The target was the IrrE N-terminal-like domain-containing protein from Corynebacterium aquilae.

Target sequence: MAYSAGIRIIWHNGHARGYYDNERRVISLRNGMSDREARSTLAHELGHALHGDTPTPDPVLHARQERRANEFAARLLIDPAELAVAEAAYGADTFTLARELDVSPHLIDTFRATVRTR

Starting binder: SYFEALREARRILRRALGFSPEEEAAADFQEELERRERENPGWEPSEEDRQRRRELLRAKAEARKRARQ

A model of the two together, with the target as the first chain:
């Protein structure tokens, strides 16, 4: 698959949790994140890599890029059966489910709104 | 294809961040079920397949709780 060829993972210090550089085909992740944060951040950046996203000043295009990246991350990280088991055991609270599935909370919301309801 | 992108992304995640044995087992079985669905239109998991998937997901959840302690 073309988007995965030559993608390098590097690590940085700084404020941003992660970024994708389409020109260099590099994903950078901030050092020191929890396992949950790192996994969710890498999944999000892989979503940008799938679509060849580059920075844009257009807020509509930027929002679309972020939405698509989050949808990919939710699809990648959230097993529908695992979420269903967690919902049955712990209820529908997004933060509880995010902790149980070890993903960022917004990906639970994304999964429910887009992946499950299609 | 989108599904090929997901498989490759999952592989990149494993290499960069690692999976526990329980995570690997659950991911491997899920990929096998996805392969069967793709190769056999109309195929559905048996009750045995569904039970095994639930057991693997429970083991994954238990391992995650132990790692948090």
């Amino acid at each position: 698959m073309a988007y995965s060829a030559g993608i390098r993972i590097i690590w940085h210090n700084g404020h941003a949790r992660g970024y994708y550089d389409n020109e260099r085909r590099v994903i950078s992740l901030r050092n020191g994140m929890s396992d949950r944060e790192a996994r969710s951040t890498l999944a999000h950046e892989l979503g940008h890599a799938l679509h060849g996203d580059t920075p844009t000043p257009d807020p509509v295009l930027h929002a679309r890029q972020e939405r698509r990246a989050n949808e990919f991350a939710a699809r990648l990280l959230i097993d529908p059966a695992e979420l269903a088991v967690a919902e049955a055991a712990y209820g529908a609270d997004t933060f509880t489910l995010a902790r149980e599935l070890d993903v960022s909370p917004h990906l639970i919301d994304t999964f429910r709104a887009t992946v499950r309801t299609r | 294809s989108y599904f090929e992108a997901l498989r490759e992304a999952r592989r990149i995640l494993r290499r960069a961040l690692g999976f526990s044995p329980e995570e690997e087992a659950a991911a491997d079985f899920q990929e096998e079920l996805e392969r069967r669905e793709r190769e056999n239109p109309g195929w559905e998991p048996s009750e045995e397949d569904r039970q095994r998937r639930r057991e693997l997901l429970r083991a994954k959840a238990e391992a995650r709780k132990r790692a948090r302690q």

All structures and effects described here are unverified computational predictions, not measurements.

With the first substitution, Arg38His, affinity for the target was predicted to increase. Position 38 in the binder's second helix made no steady target contact as either residue, and binder Glu8 lost a hydrogen bond to target Ser4, so the contacts did not explain the gain. This design became the baseline.

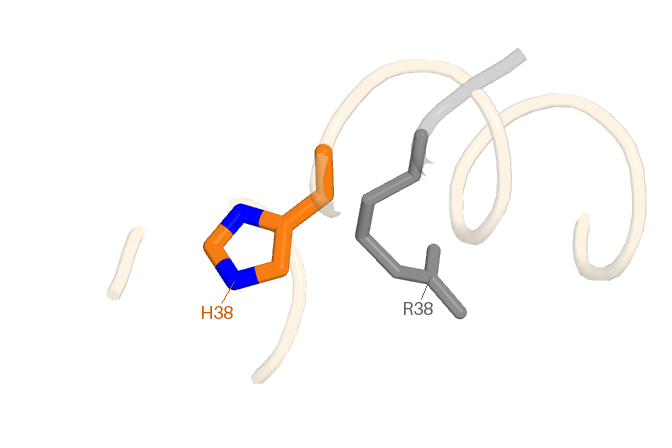
Arg38His, with the old side chain gray and the new one orange; target residues, blue in the close-ups, are too distant to appear here. Dashes in these pictures mark polar contacts in a single prediction; the discussion ignores those that don't recur across predictions.

Carrying Ile12Ser and Ala16Met, the binder was predicted to be much weaker than the baseline. In its first helix, Ile12 had packed against target Ile9 and Leu46, whereas serine reached only Leu46. Met16 kept alanine's contact with Ile9 and added Leu42, but binder Leu17 lost target Trp11. A small polar residue may have covered this hydrophobic patch poorly, or methionine may have crowded it.

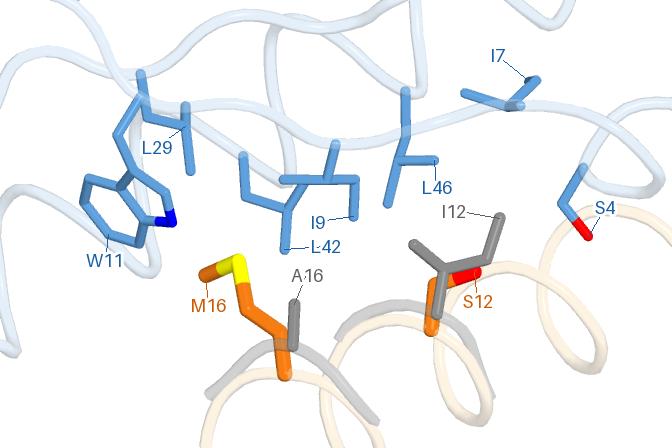
Ile12Ser and Ala16Met near target Ile9, Trp11, Leu42 and Leu46.

Predicted affinity after Leu17Gln and Lys60Leu stood far below the baseline's. At the end of the first helix, Leu17 had nestled among target Trp11, Ala38, Arg39 and Leu42. Glutamine kept only Arg39 of these, hydrogen-bonding to it and to the backbone of Asp35. In the third helix, Leu60 gave up lysine's salt bridge to target Glu82. Either the lost hydrophobic packing or the lost charge pair could have been responsible.

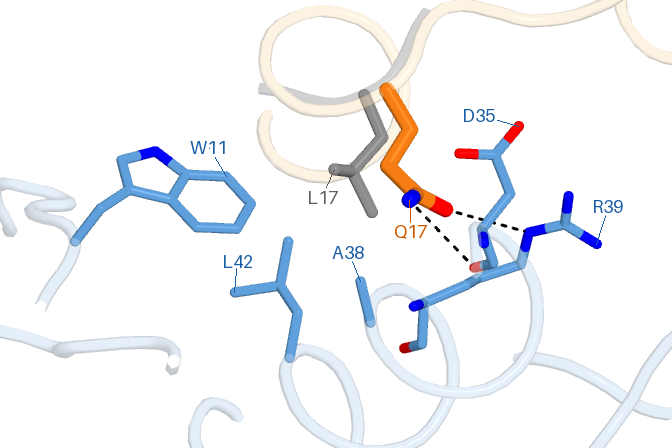
Leu17Gln with target Trp11, Asp35, Ala38, Arg39 and Leu42.

When Ala9Phe and Leu13Pro were introduced, computed affinity fell sharply. Ala9 had sat against target Leu46, Phe72 and Leu76; phenylalanine reached Tyr3 and Leu50 but left Leu76. Pro13 kept target Leu42 and traded Leu76 for Leu46. Proline lacks the backbone amide hydrogen that a helix needs, so distortion of the first helix was plausible, as was crowding by the ring at 9.

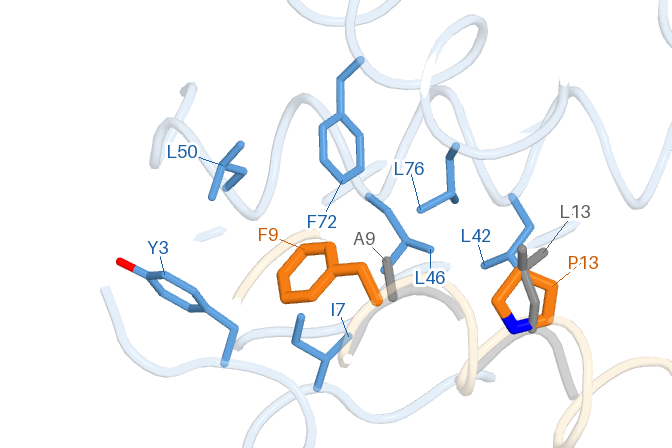
Ala9Phe and Leu13Pro among target Tyr3, Leu42, Leu46, Leu50, Phe72 and Leu76.

Carrying Leu6Val, Asn40Gly and Arg53Gln, the binder was expected to be stronger than the baseline, and all three were kept. Val6 still packed on target Phe72 and Arg75, though not Leu76, and loop position 40 stayed clear of the target. In the third helix, Gln53 retained target Ala81 but lost arginine's salt bridge to Asp79, against which binder Gln30 now packed. Binder Gly18 also gained a backbone hydrogen bond to target Arg39. No single substitution could be credited.

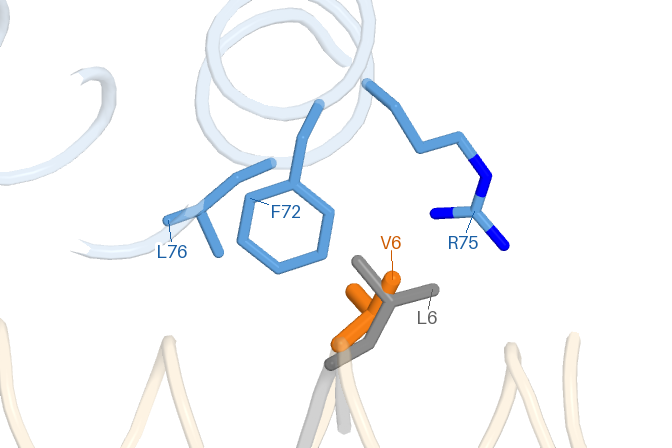
Leu6Val beside target Phe72, Arg75 and Leu76.

Modelled affinity after Ala9Val, Glu34Asp and Arg68Gln lay far below that of the new baseline, and the binder docked differently. Val9 lost alanine's hydrophobic contacts, while Gln68 lost arginine's hydrogen bond to the backbone of target Arg99 and its salt bridge to Asp102. Asp34, in the second helix, preserved the salt bridge to target Arg75. Branched valine may have fitted badly at 9, though the altered pose obscured individual effects.

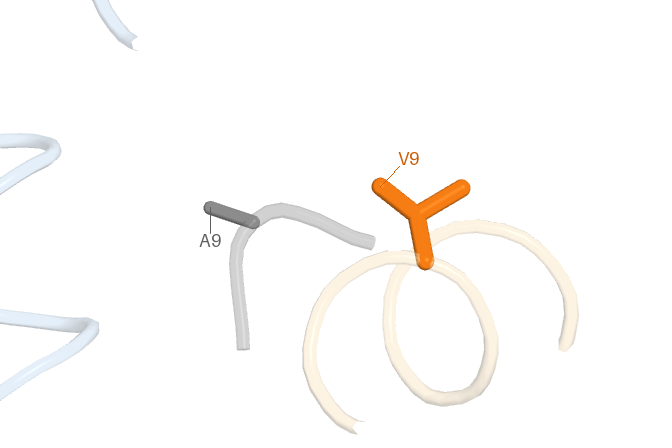
Ala9Val, with the old binder laid onto the new pose and no target residue close enough to draw.

With Ala5Trp and Ala9Met, affinity was expected to drop steeply. Ala5 had only brushed target Tyr3, Leu50 and Phe72, whereas tryptophan packed on the target's Ala5 and Leu50. Met9 touched the same residues as alanine had. However, binder Tyr2 lost target Leu50 and binder Val6 lost Arg75, suggesting that the added bulk displaced the start of the helix.

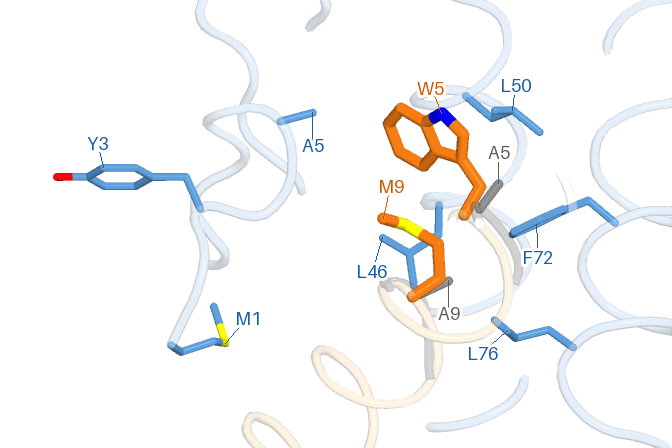
Ala5Trp and Ala9Met near target Tyr3, Ala5, Leu46, Leu50, Phe72 and Leu76.

Carrying Phe19Leu and Leu57Phe, the binder was predicted to bind more tightly, and it became the baseline. Loop position 19 went from grazing target Arg39 to making no steady contact. In the third helix, Phe57 kept leucine's packing on target Ala81 and Glu82 and extended it to Asp79 and Val85. Binder Arg10 also gained hydrogen bonds to the backbone of target Arg75 and Leu76, although binder Glu23 lost its salt bridge to Arg39. The broad ring plausibly covered this surface better, but it was not tested alone.

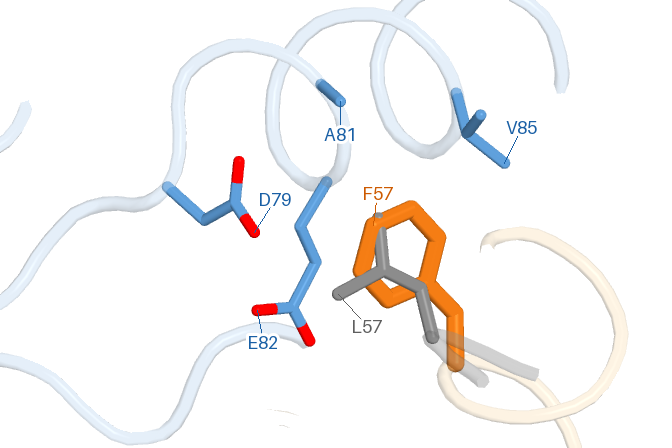
Leu57Phe against target Asp79, Ala81, Glu82 and Val85.

Predicted affinity after Leu13Tyr, Glu34Arg and Arg64Gln ended up far below the baseline's. Leu13 had packed on target Leu42, Ala43, Leu46 and Leu76; tyrosine exchanged Ala43 and Leu46 for Arg39 and Leu77. Arg34 could not form glutamate's salt bridge to target Arg75. In the third helix, Gln64 lost arginine's hydrogen bond to the backbone of target Glu100 and its packing on Asp102. Any of these could have contributed.

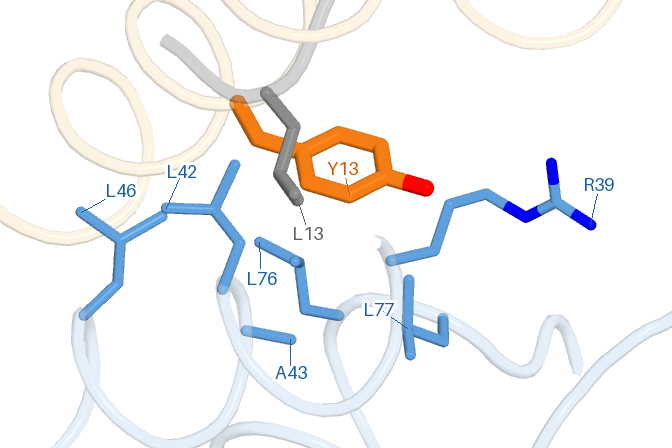
Leu13Tyr among target Arg39, Leu42, Ala43, Leu46, Leu76 and Leu77.

When Arg10Phe and Gln30Arg were made, modelled affinity decreased greatly. Phe10 still packed on target Leu76, but its ring could not hydrogen-bond to the backbone of Arg75 and Leu76. From the second helix, Arg30 took over those bonds, added one to Ile78 and stayed against Asp79. That evidently did not compensate, perhaps because binder Glu34 lost its salt bridge to target Arg75.

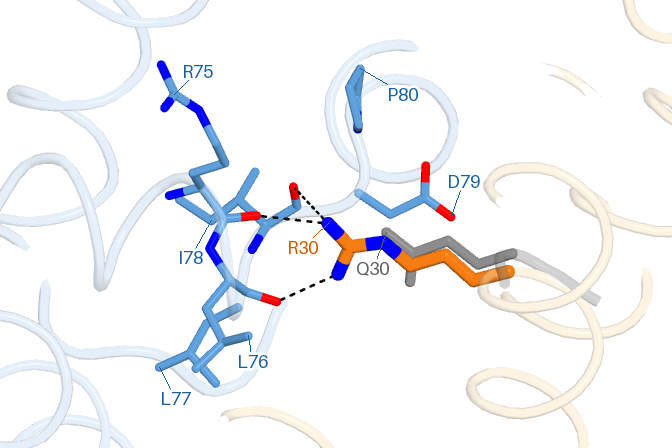
Gln30Arg beside target Arg75, Leu76, Ile78 and Asp79.

Carrying only Ala9Asn, the binder was computed to be far weaker than the baseline. Alanine in this baseline touched target Tyr3, Phe72 and Leu76, and asparagine swapped Tyr3 for Leu46. Binder Val6 and Ile12 lost target Leu76 and Leu46, respectively. Together with the phenylalanine, valine and methionine variants, this suggested little room at 9, with burial of a polar amide a possible further cost.

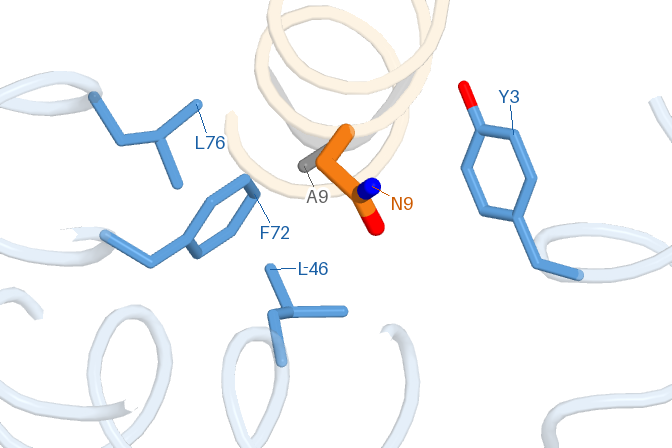
Ala9Asn with target Tyr3, Leu46, Phe72 and Leu76.

Computed affinity after Leu13Gln, Gln53Met and Arg64Leu stood far beneath the baseline's. The variant could not be placed reliably on the target, so its contacts were unknown. Gln53 had scarcely reached target Ala81, making a polar residue in Leu13's hydrophobic site, or the removal of Arg64's hydrogen-bonding group, the likelier cause.

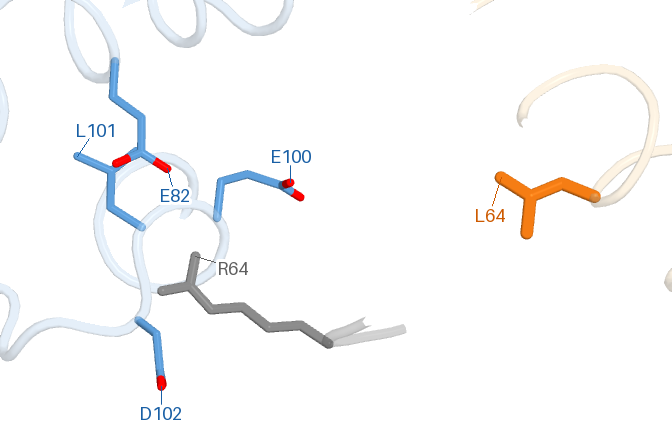
Arg64Leu near target Glu100, Leu101 and Asp102, with the variant laid onto the earlier pose.

With Gln30Asn, affinity was predicted to stay about the same, and the baseline kept glutamine. The shorter amide still packed on target Asp79 and added a hydrogen bond to Glu82, which brought no clear benefit. Either neutral amide seemed to suit this acidic spot.

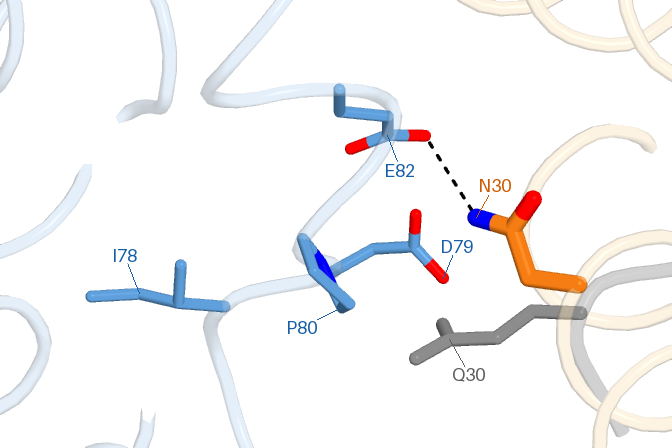
Gln30Asn beside target Asp79 and Glu82.

Carrying Glu34Leu, the binder was expected to hold the target much more weakly. Leucine made no steady contact where glutamate had paired with target Arg75, and binder Arg10 lost its hydrogen bond to that residue's backbone. Glu34 may have both anchored the second helix and offset the repulsion between binder Arg10 and target Arg75.

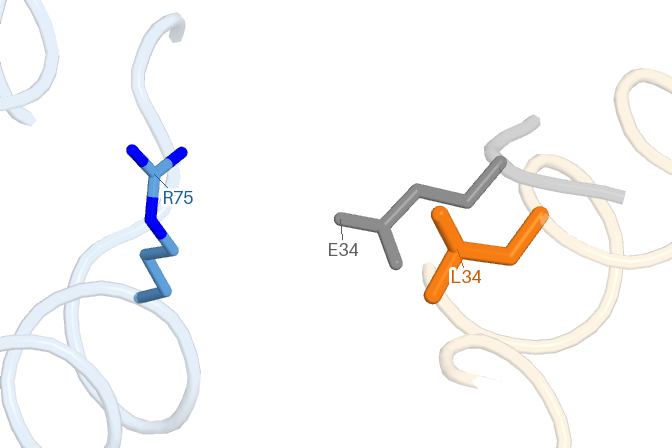
Glu34Leu near target Arg75.

Expected affinity after Gln30Glu fell far short of the baseline's. Glutamate packed on target Asp79 as glutamine had, but brought a negative charge next to it. Since the two side chains are nearly identical in shape, and neutral asparagine was tolerated, repulsion was the likely reason.

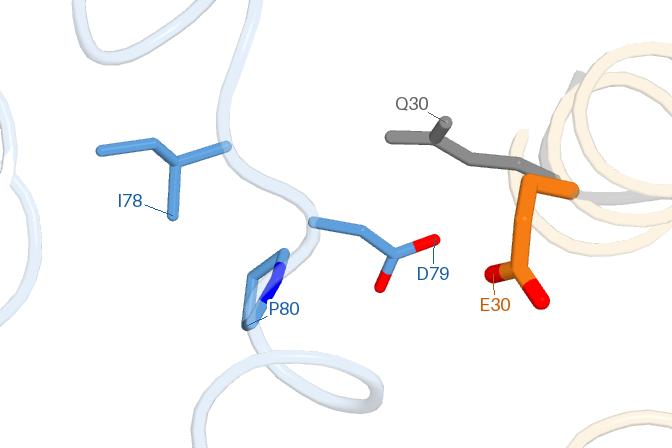
Gln30Glu beside target Ile78, Asp79 and Pro80.

When Leu13Ile and Arg64Glu were combined, predicted affinity dropped heavily, and no dependable binding pose emerged. Isoleucine is hydrophobic but branches closer to the backbone, and may have fitted poorly between target Leu42 and Leu76. Glu64 reversed the charge at a position that had faced target Glu100 and Asp102. The two effects could not be separated.

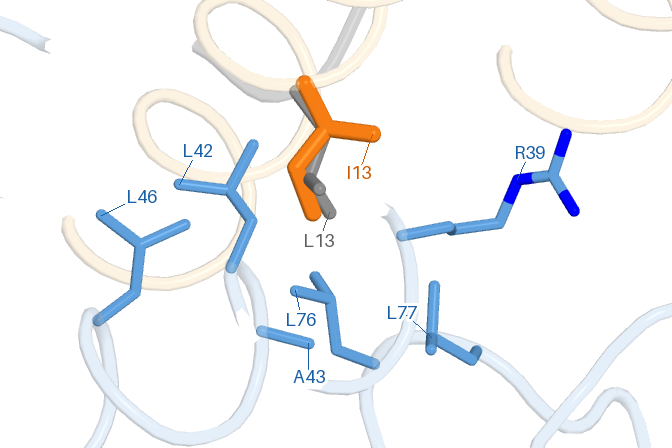
Leu13Ile among target Leu42, Ala43, Leu46 and Leu76.

Carrying Tyr2Ala, Leu13Glu and Gln53Leu, the binder was predicted to be much weaker, and it settled in another orientation. Tyr2 had covered target Leu50, Phe72 and Arg75, but neither Ala2 nor Glu13 made steady contact. Leu53 now lay on target Leu76, formerly a partner of Leu13. Removing a ring and charging a hydrophobic position likely undid the first helix's grip.

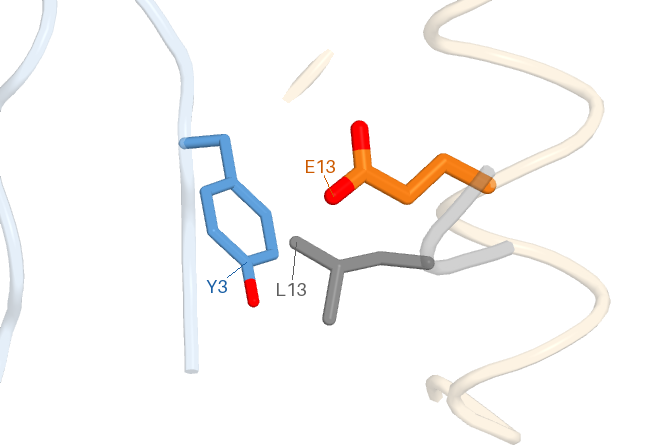
Leu13Glu near target Tyr3, with the old binder laid onto the new pose.

Modelled affinity after Glu8Asp and Leu13Lys stood far below the baseline's, with no trustworthy arrangement of the complex. Glu8 had rested on target Tyr3 and Ser4, which the shorter aspartate might not reach. The more drastic change was at 13, where a positive charge was unlikely to suit the target's cluster of leucines.

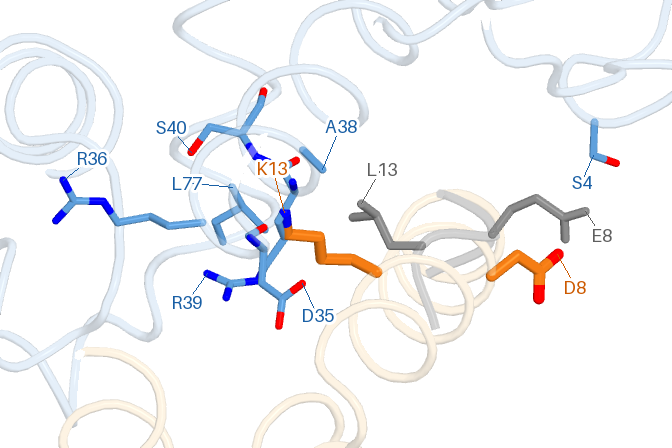
Glu8Asp and Leu13Lys near target Ser4, Arg39 and Leu77, with the variant laid onto the earlier pose.

With Phe57Ala and Arg68Phe, affinity was predicted to decrease sharply. Ala57 kept only target Glu82, giving up Asp79, Ala81 and Val85. Position 68 went from skimming target Arg99 to no steady contact, and binder Glu34 lost its salt bridge to Arg75. The missing ring at 57 seemed the likelier cause, though it was not isolated.

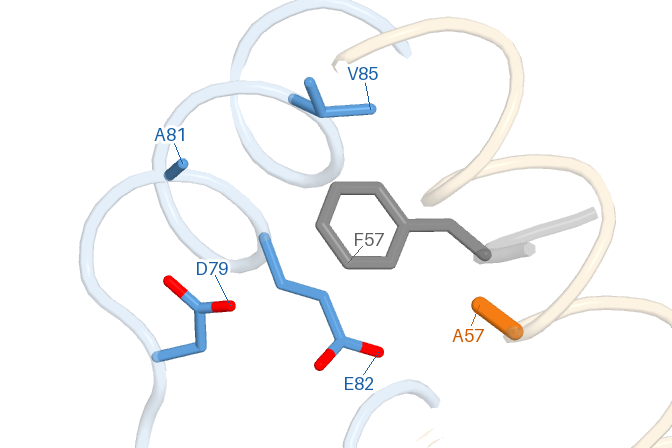
Phe57Ala beside target Asp79, Ala81, Glu82 and Val85.

The best design overall therefore combined Leu6Val, Phe19Leu, Arg38His, Asn40Gly, Arg53Gln and Leu57Phe. It had a confidently modelled interface and was predicted to bind far better than the starting binder.

Final binder: SYFEAVREARRILRRALGLSPEEEAAADFQEELERREHEGPGWEPSEEDRQRQRELFRAKAEARKRARQ

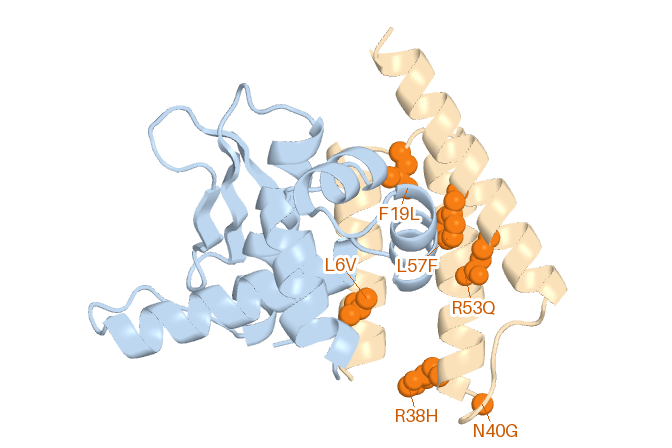
The final complex, with the target pale blue, the binder pale orange and side chains that differ from the start as orange spheres.

For this target, the predictions favored a first helix laying Tyr2, Val6, Ala9, Ile12, Leu13 and Leu17 along the hydrophobic surface around target Trp11, Leu42, Leu46, Leu50, Phe72 and Leu76. Position 9 did best small and nonpolar. Every variant replacing Leu13 fared far worse, although each carried other substitutions too.

Beside that core, they favored Arg10 bonding to the backbone of target Arg75 and Leu76, glutamate at 34 pairing with Arg75, and a neutral amide at 30 against Asp79. On the third helix, with support only from combined substitutions, they favored an aromatic ring at 57 over target Ala81 and Val85, and basic residues at 60 and 64 facing Glu82, Glu100 and Asp102. They argued against bulk at 9, proline or polar residues in the first helix's hydrophobic face, a negative charge at 30, and losing the acid at 34.